Researcher: How does a binder grip a site made largely of small alanines and aliphatic side chains, with few polar groups to pair with? That is the problem on this nucleoside 2-deoxyribosyltransferase from Pseudomonadota.

The target sequence: MTQRWYVAGPMTGLPDLNFPAFHAAAATLRAAGHHVENPAEINADPKAGWVDCMRADIQRLVTCDAVLLLPGWRNSRGATLEHHIAQALGLQLVDAS

The starting design, an 85-residue minibinder: DERLSEELRRALRELLELMEPIARRLGRDAEKGLEKPKRAVERGEMTRELAKLVIIAGKILAQEDPANAERIYEVIERIRELLRQ

Modelled complex:
């Protein structure tokens, strides 16, 4: 069954902004036939402000059916906020920690 | 050097073997995505970073095969334990 997935996880302070993990998750979900909103593709600029990134990311998140939570998401301000929003909206949550 | 212990390498091989039939069922793109990690395990070239990516993919593929998901999660947990050593 095709769904729309959002990938949530930490970026700030990690090697390569953790993009390899985001891209691997997105590639795997797409190979399984799903549509994926990948923040590493949405907001590629590491110098973009946090609020602007969050606004763009939340616009995509609310269109999704499910969220994949990458390892370390509990230590990310953005990912924990997205997790809270996803819970409030009743999205499917899968923890890939 | 991020080369991995033989015990960890064997656990990663087992995980990839469990993932392979799921990926094959999903299609050529999914099956092709396993080629690089499989080569890395067989050649002793698997890194800690690539192993973490394999774990992520394994959890996703387990969602596509609930009947075999429990075993996949067990092998993943063993890999995580070995990575902490």
């Amino acid at each position: 069954m095709t769904q729309r997935w959002y990938v949530a996880g930490p970026m700030t302070g990690l090697p390569d902004l953790n993009f390899p993990a985001f891209h691997a998750a997105a590639a795997t979900l797409r190979a399984a036939g799903h549509h994926v909103e990948n923040p590493a593709e949405i907001n590629a600029d590491p110098k973009a402000g946090w609020v602007d990134c969050m606004r763009a990311d939340i616009q995509r998140l609310v269109t999704c059916d499910a969220v994949l939570l990458l390892p370390g998401w509990r230590n990310s301000r953005g990912a924990t906020l997205e997790h809270h929003i996803a819970q409030a909206l009743g999205l499917q949550l899968v923890d890939a920690s | 050097d991020e080369r991995l212990s033989e015990e960890l390498r064997r656990a990663l091989r087992e995980l990839l073997e469990l993932m392979e039939p799921i990926a094959r069922r999903l299609g050529r793109d999914a099956e092709k995505g396993l080629e690089k990690p499989k080569r890395a395990v067989e050649r002793g070239e698997m890194t800690r970073e690539l192993a973490k990516l394999v774990i992520i993919a394994g959890k996703i593929l387990a969602q596509e095969d609930p009947a075999n998901a429990e075993r996949i999660y067990e092998v993943i947990e063993r890999i995580r334990e070995l990575l902490r050593q």

Modeller: It starts by laying its third helix across a target helix and the neighbouring strands and loops. All structures and changes in binding here are computed, and none is checked by experiment. Each variant carries mutations in the binder and is compared with the baseline, the best design so far.

Researcher: What do Leu61Gln and Glu64Arg do together in helix 3?

Modeller: Predicted binding is sharply reduced. Leu61 originally rests on target Thr28, while Glu64 touches target Ala32 and hydrogen-bonds to target His34. The variant has no reliable placement, and the two mutations' effects cannot be separated.

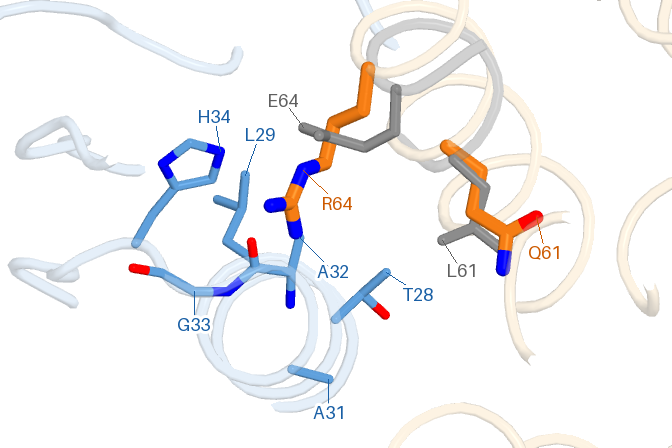
Leu61Gln and Glu64Arg overlaid on the baseline pose near target Thr28, Ala32 and His34, with old side chains gray, new ones orange and target residues blue. Only one of the repeated predictions is pictured each time, with dashes for its possible hydrogen bonds; only those that persist from model to model count as bonds in the text.

Researcher: And Ile56Val, in the same helix?

Modeller: It is less likely to bind, by the model. Valine keeps target Leu70 and Pro71 but trades target Ala25 for Ala96. Isoleucine's extra carbon probably fills this nonpolar patch better.

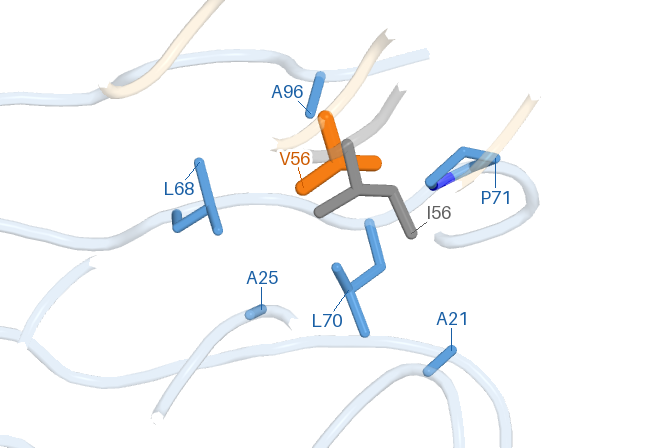
Ile56Val beside target Ala25, Leu70, Pro71 and Ala96.

Researcher: What about Arg80Ser in helix 4?

Modeller: Predicted binding is essentially unchanged. Serine gives up arginine's contact with target Ser97, while binder Lys59 gains a hydrogen bond to the backbone of target Ala96, perhaps compensating. Arginine stays.

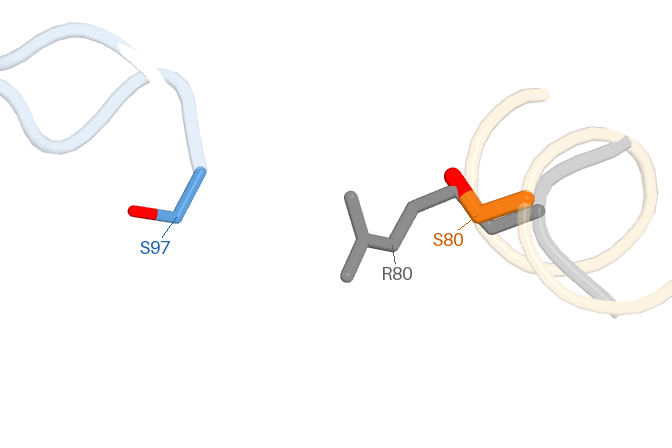
Arg80Ser near target Ser97.

Researcher: How does Glu64His fare?

Modeller: The model finds it far less likely to bind and cannot place it with confidence. Histidine may be a poor substitute for a carboxylate as the partner of target His34.

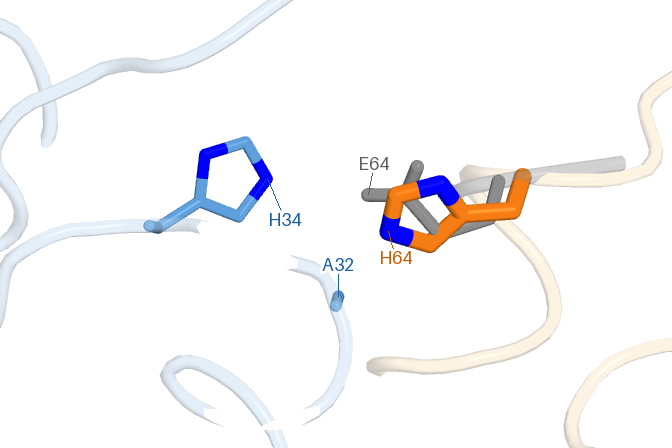
Glu64His overlaid on the baseline pose near target Ala32 and His34.

Researcher: And Glu64Ser?

Modeller: Predicted binding falls steeply, with no dependable pose. Serine is probably too short to reach target Ala32 and His34. Both single substitutions suggest that glutamate's reach and charge matter.

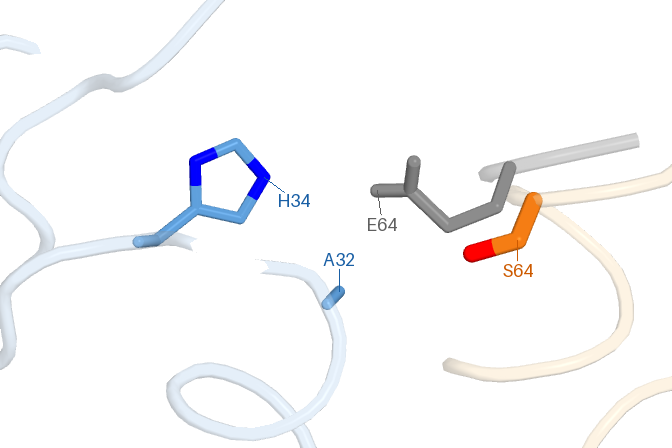
Glu64Ser beside target Ala32 and His34.

Researcher: What happens with Leu26Val in helix 1 plus Ala30Met in helix 2?

Modeller: Predicted binding is reduced. Val26 still meets target Ala32. Where Ala30 only grazes target Ala31, methionine covers target Thr28, Ala31 and Ala32. However, binder Leu53 loses target Ala21, and binder Ile56 loses target Ala25 and Leu70, so the pair may shift helix 3.

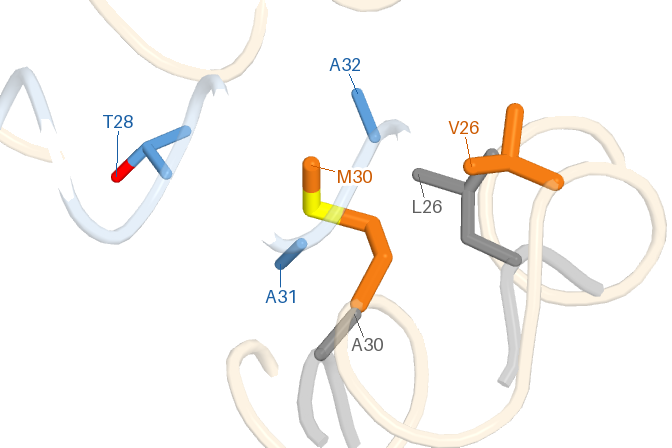
Leu26Val and Ala30Met with target Thr28, Ala31 and Ala32.

Researcher: And Ala30Glu with Lys59Met in helix 3?

Modeller: Binding becomes much less likely by the model, which settles on no clear pose. Lys59 touches target Ala96 and donates a hydrogen bond to the backbone of target Ser97, which methionine's side chain cannot do. Glutamate also brings charge near target Ala31. Either could be responsible.

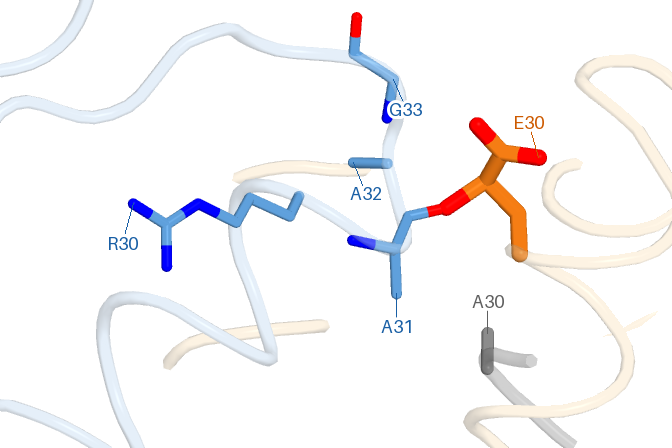
Ala30Glu near target Arg30, Ala31 and Ala32.

Researcher: What does Leu53Ala do in helix 3?

Modeller: It greatly reduces predicted binding. Leucine lies against target Ala21 and Ala24, whereas the variant cannot be placed reliably. A lone methyl group is presumably too short to reach that helix.

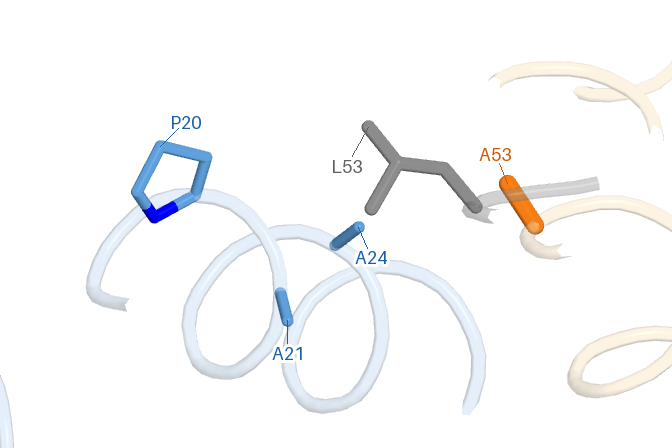
Leu53Ala with target Pro20, Ala21 and Ala24.

Researcher: How about Ala30Leu?

Modeller: It is about as likely to bind as the baseline, by the model, and is not kept. Leucine makes fuller contact with target Ala31, but binder Leu53 loses target Ala24, possibly cancelling the gain.

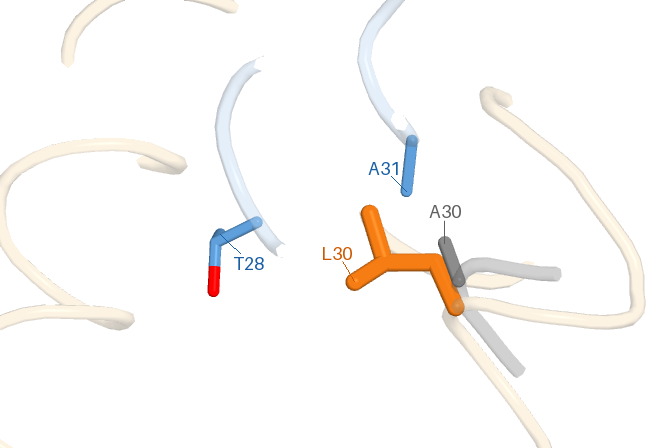
Ala30Leu beside target Thr28 and Ala31.

Researcher: And Ala30Trp?

Modeller: Predicted binding drops sharply, and no trustworthy pose emerges. The space beside target Ala31 accepts alanine or leucine, but a rigid indole is probably too bulky.

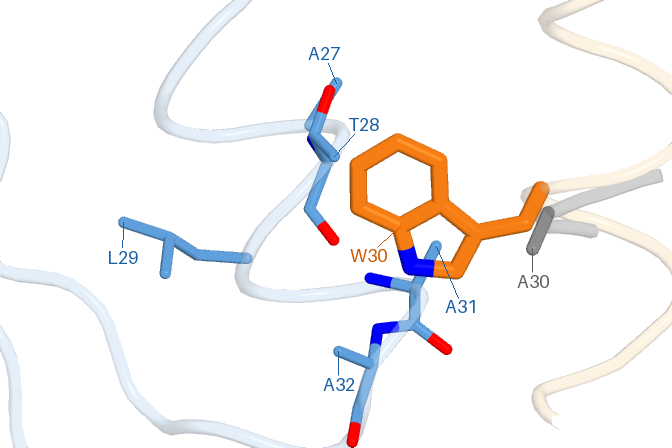
Ala30Trp overlaid on the baseline pose near target Thr28, Ala31 and Ala32.

Researcher: What about Leu53Gln?

Modeller: Predicted binding is improved, and this becomes the baseline. Glutamine keeps target Ala24 and releases target Ala21. Binder Ile56 gains target Ala96, while it and binder Ile60 lose target Ala25. Glutamine may offer enough reach with a tip better suited to water, though the contacts do not clearly explain the gain.

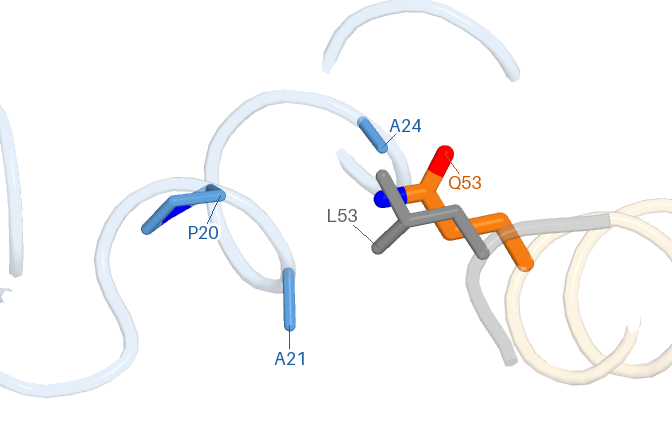
Leu53Gln with target Pro20, Ala21 and Ala24.

Researcher: From there, what do Ile56Phe and Arg80Leu do?

Modeller: They make binding far less likely by the model, leaving the pose uncertain. An aromatic ring may crowd isoleucine's place against target Leu70, Pro71 and Ala96. Leucine also cannot make the hydrogen bond that Arg80 now donates to the backbone of target Ser97. Neither effect is isolated.

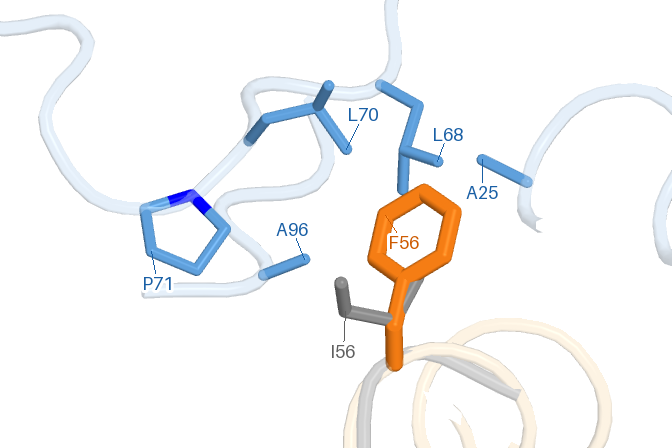
Ile56Phe overlaid on the baseline pose near target Leu70, Pro71 and Ala96.

Researcher: And Ala57Phe in helix 3?

Modeller: The predicted loss is large. Alanine just brushes target Thr28, and the variant has no convincing placement, suggesting too little room for a ring.

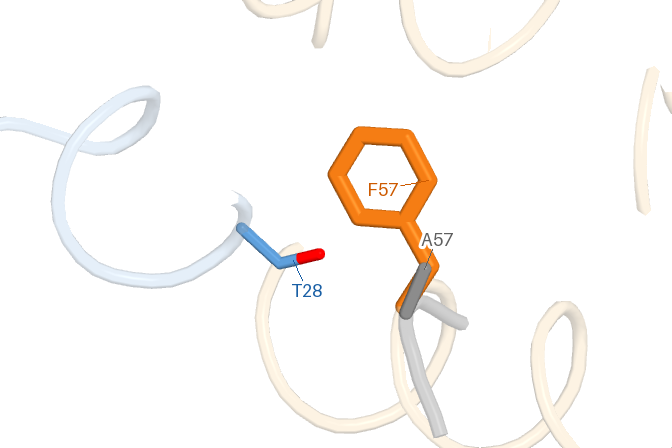
Ala57Phe beside target Thr28.

Researcher: How do Lys59Arg and Ile60Val fare together?

Modeller: Predicted binding is much reduced. Arginine retains target Ala96 and Ser97 but lacks lysine's current hydrogen bond to the backbone of target Asp95. Valine, like isoleucine, touches target Thr28, Leu29 and Leu68. Binder Ala57 gains target Thr28, while binder Gln63 loses target Gln92 and Val94. The helix may sit differently, through either mutation.

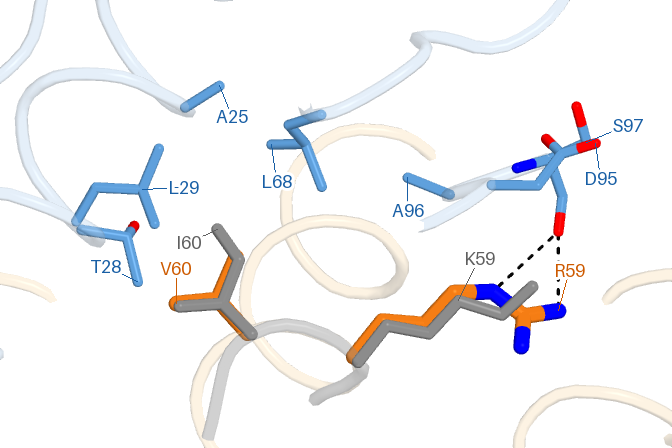
Lys59Arg and Ile60Val with target Thr28, Leu29, Leu68, Asp95, Ala96 and Ser97.

Researcher: What about Arg80Lys?

Modeller: It is more likely to bind, by the model, and is carried forward. Lysine keeps the hydrogen bond to the backbone of target Ser97 without arginine's packing there. Its compact charged tip may suit the end of the target chain, but the contacts leave the reason open.

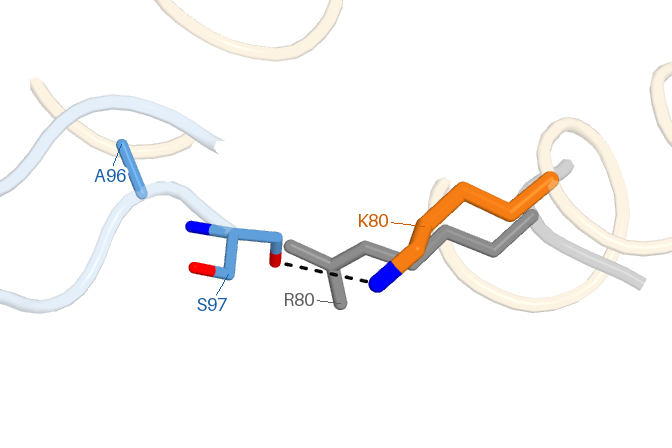
Arg80Lys near target Ala96 and Ser97.

Researcher: And Gln53Met?

Modeller: Predicted binding is reduced. Methionine touches target Pro20 instead of Ala24, and binder Ala30 loses its contact with target Ala31. Length alone apparently cannot replace glutamine.

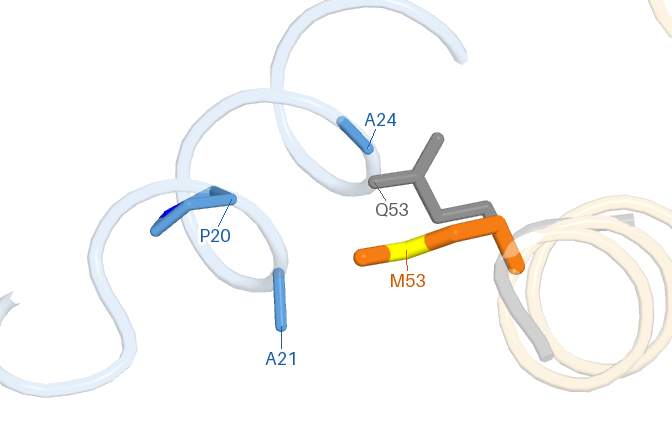
Gln53Met with target Pro20, Ala21 and Ala24.

Researcher: What happens with Ala30Phe plus Lys80Leu?

Modeller: The model rates binding far less likely and gives no reliable pose. Phenylalanine may crowd target Ala31, and leucine cannot keep the hydrogen bond to target Ser97. Their shares of the loss are unknown.

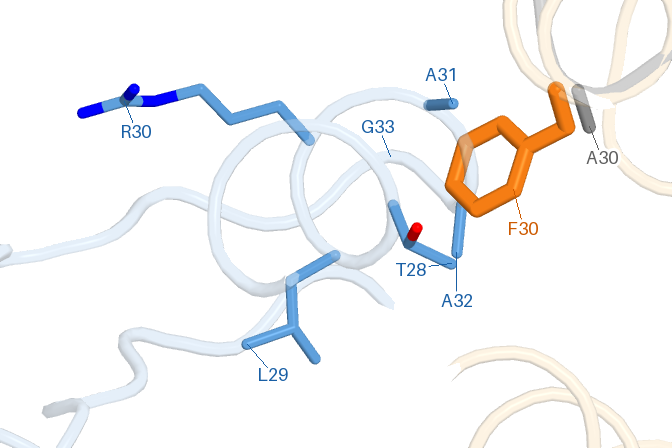
Ala30Phe overlaid on the baseline pose near target Thr28, Ala31 and Ala32.

Researcher: How about Gly33Val in helix 2?

Modeller: Predicted binding improves, so valine joins the baseline. Glycine makes no lasting contact, whereas valine reaches target Thr28, probably filling a gap with a small nonpolar group.

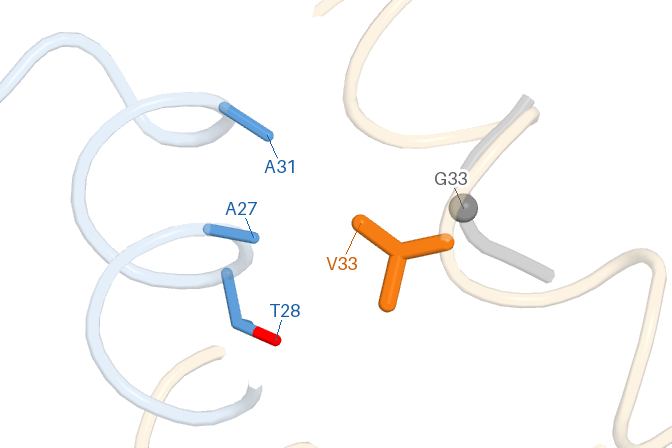
Gly33Val with target Ala27, Thr28 and Ala31.

Researcher: And Asp29Lys in helix 2 with Gln63Arg in helix 3?

Modeller: The pair improves predicted binding, and both are kept. Lys29 touches target Ala31 as aspartate does. Arg63 retains target Val94 but drops glutamine's hydrogen bond to target Gln92. Binder Lys59 gains a hydrogen bond to the backbone of target Ala96, and binder Leu61 gains contact with target Thr28. Helix 3 may seat better, but neither mutation can be credited alone.

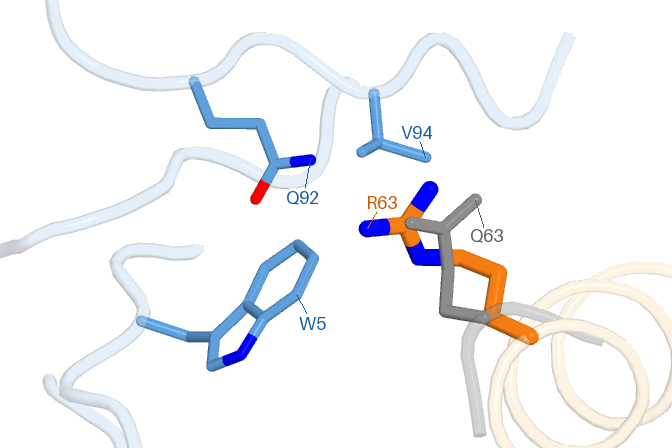
Gln63Arg beside target Trp5, Gln92 and Val94.

Researcher: Which design is best overall?

Modeller: The one carrying Asp29Lys, Gly33Val, Leu53Gln, Gln63Arg and Arg80Lys, which the model finds far more likely to bind than the start.

Its sequence: DERLSEELRRALRELLELMEPIARRLGRKAEKVLEKPKRAVERGEMTRELAKQVIIAGKILAREDPANAERIYEVIERIKELLRQ

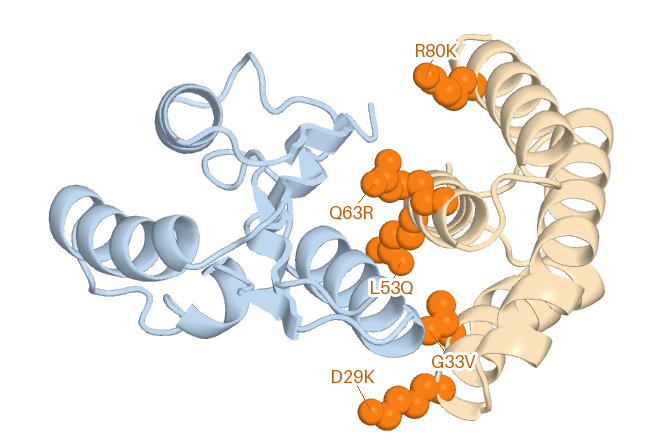
The final complex, with the target pale blue, the binder pale orange and side chains that differ from the start as orange spheres.

Researcher: So what does this target want from a binder?

Modeller: The predictions favor an aliphatic centre on helix 3, with Ile56 against target Leu70, Pro71 and Ala96, and Ile60 against target Thr28, Leu29 and Leu68. Binder Val33, Ala57 and Leu61 surround target Thr28, and binder Leu26 covers target Ala32.

Around that centre they favor long polar side chains: Glu64 bonding to target His34, Lys59 and Lys80 bonding to the target's terminal backbone, and Gln53 resting on target Ala24. Binder Lys29 and Arg63 are supported only as a pair.

They disfavor shortening binder position 53 to alanine or 56 to valine, replacing Glu64, and putting large aromatic rings at binder positions 30 or 57. Added contact looks most useful where it fills a gap without costing contacts elsewhere.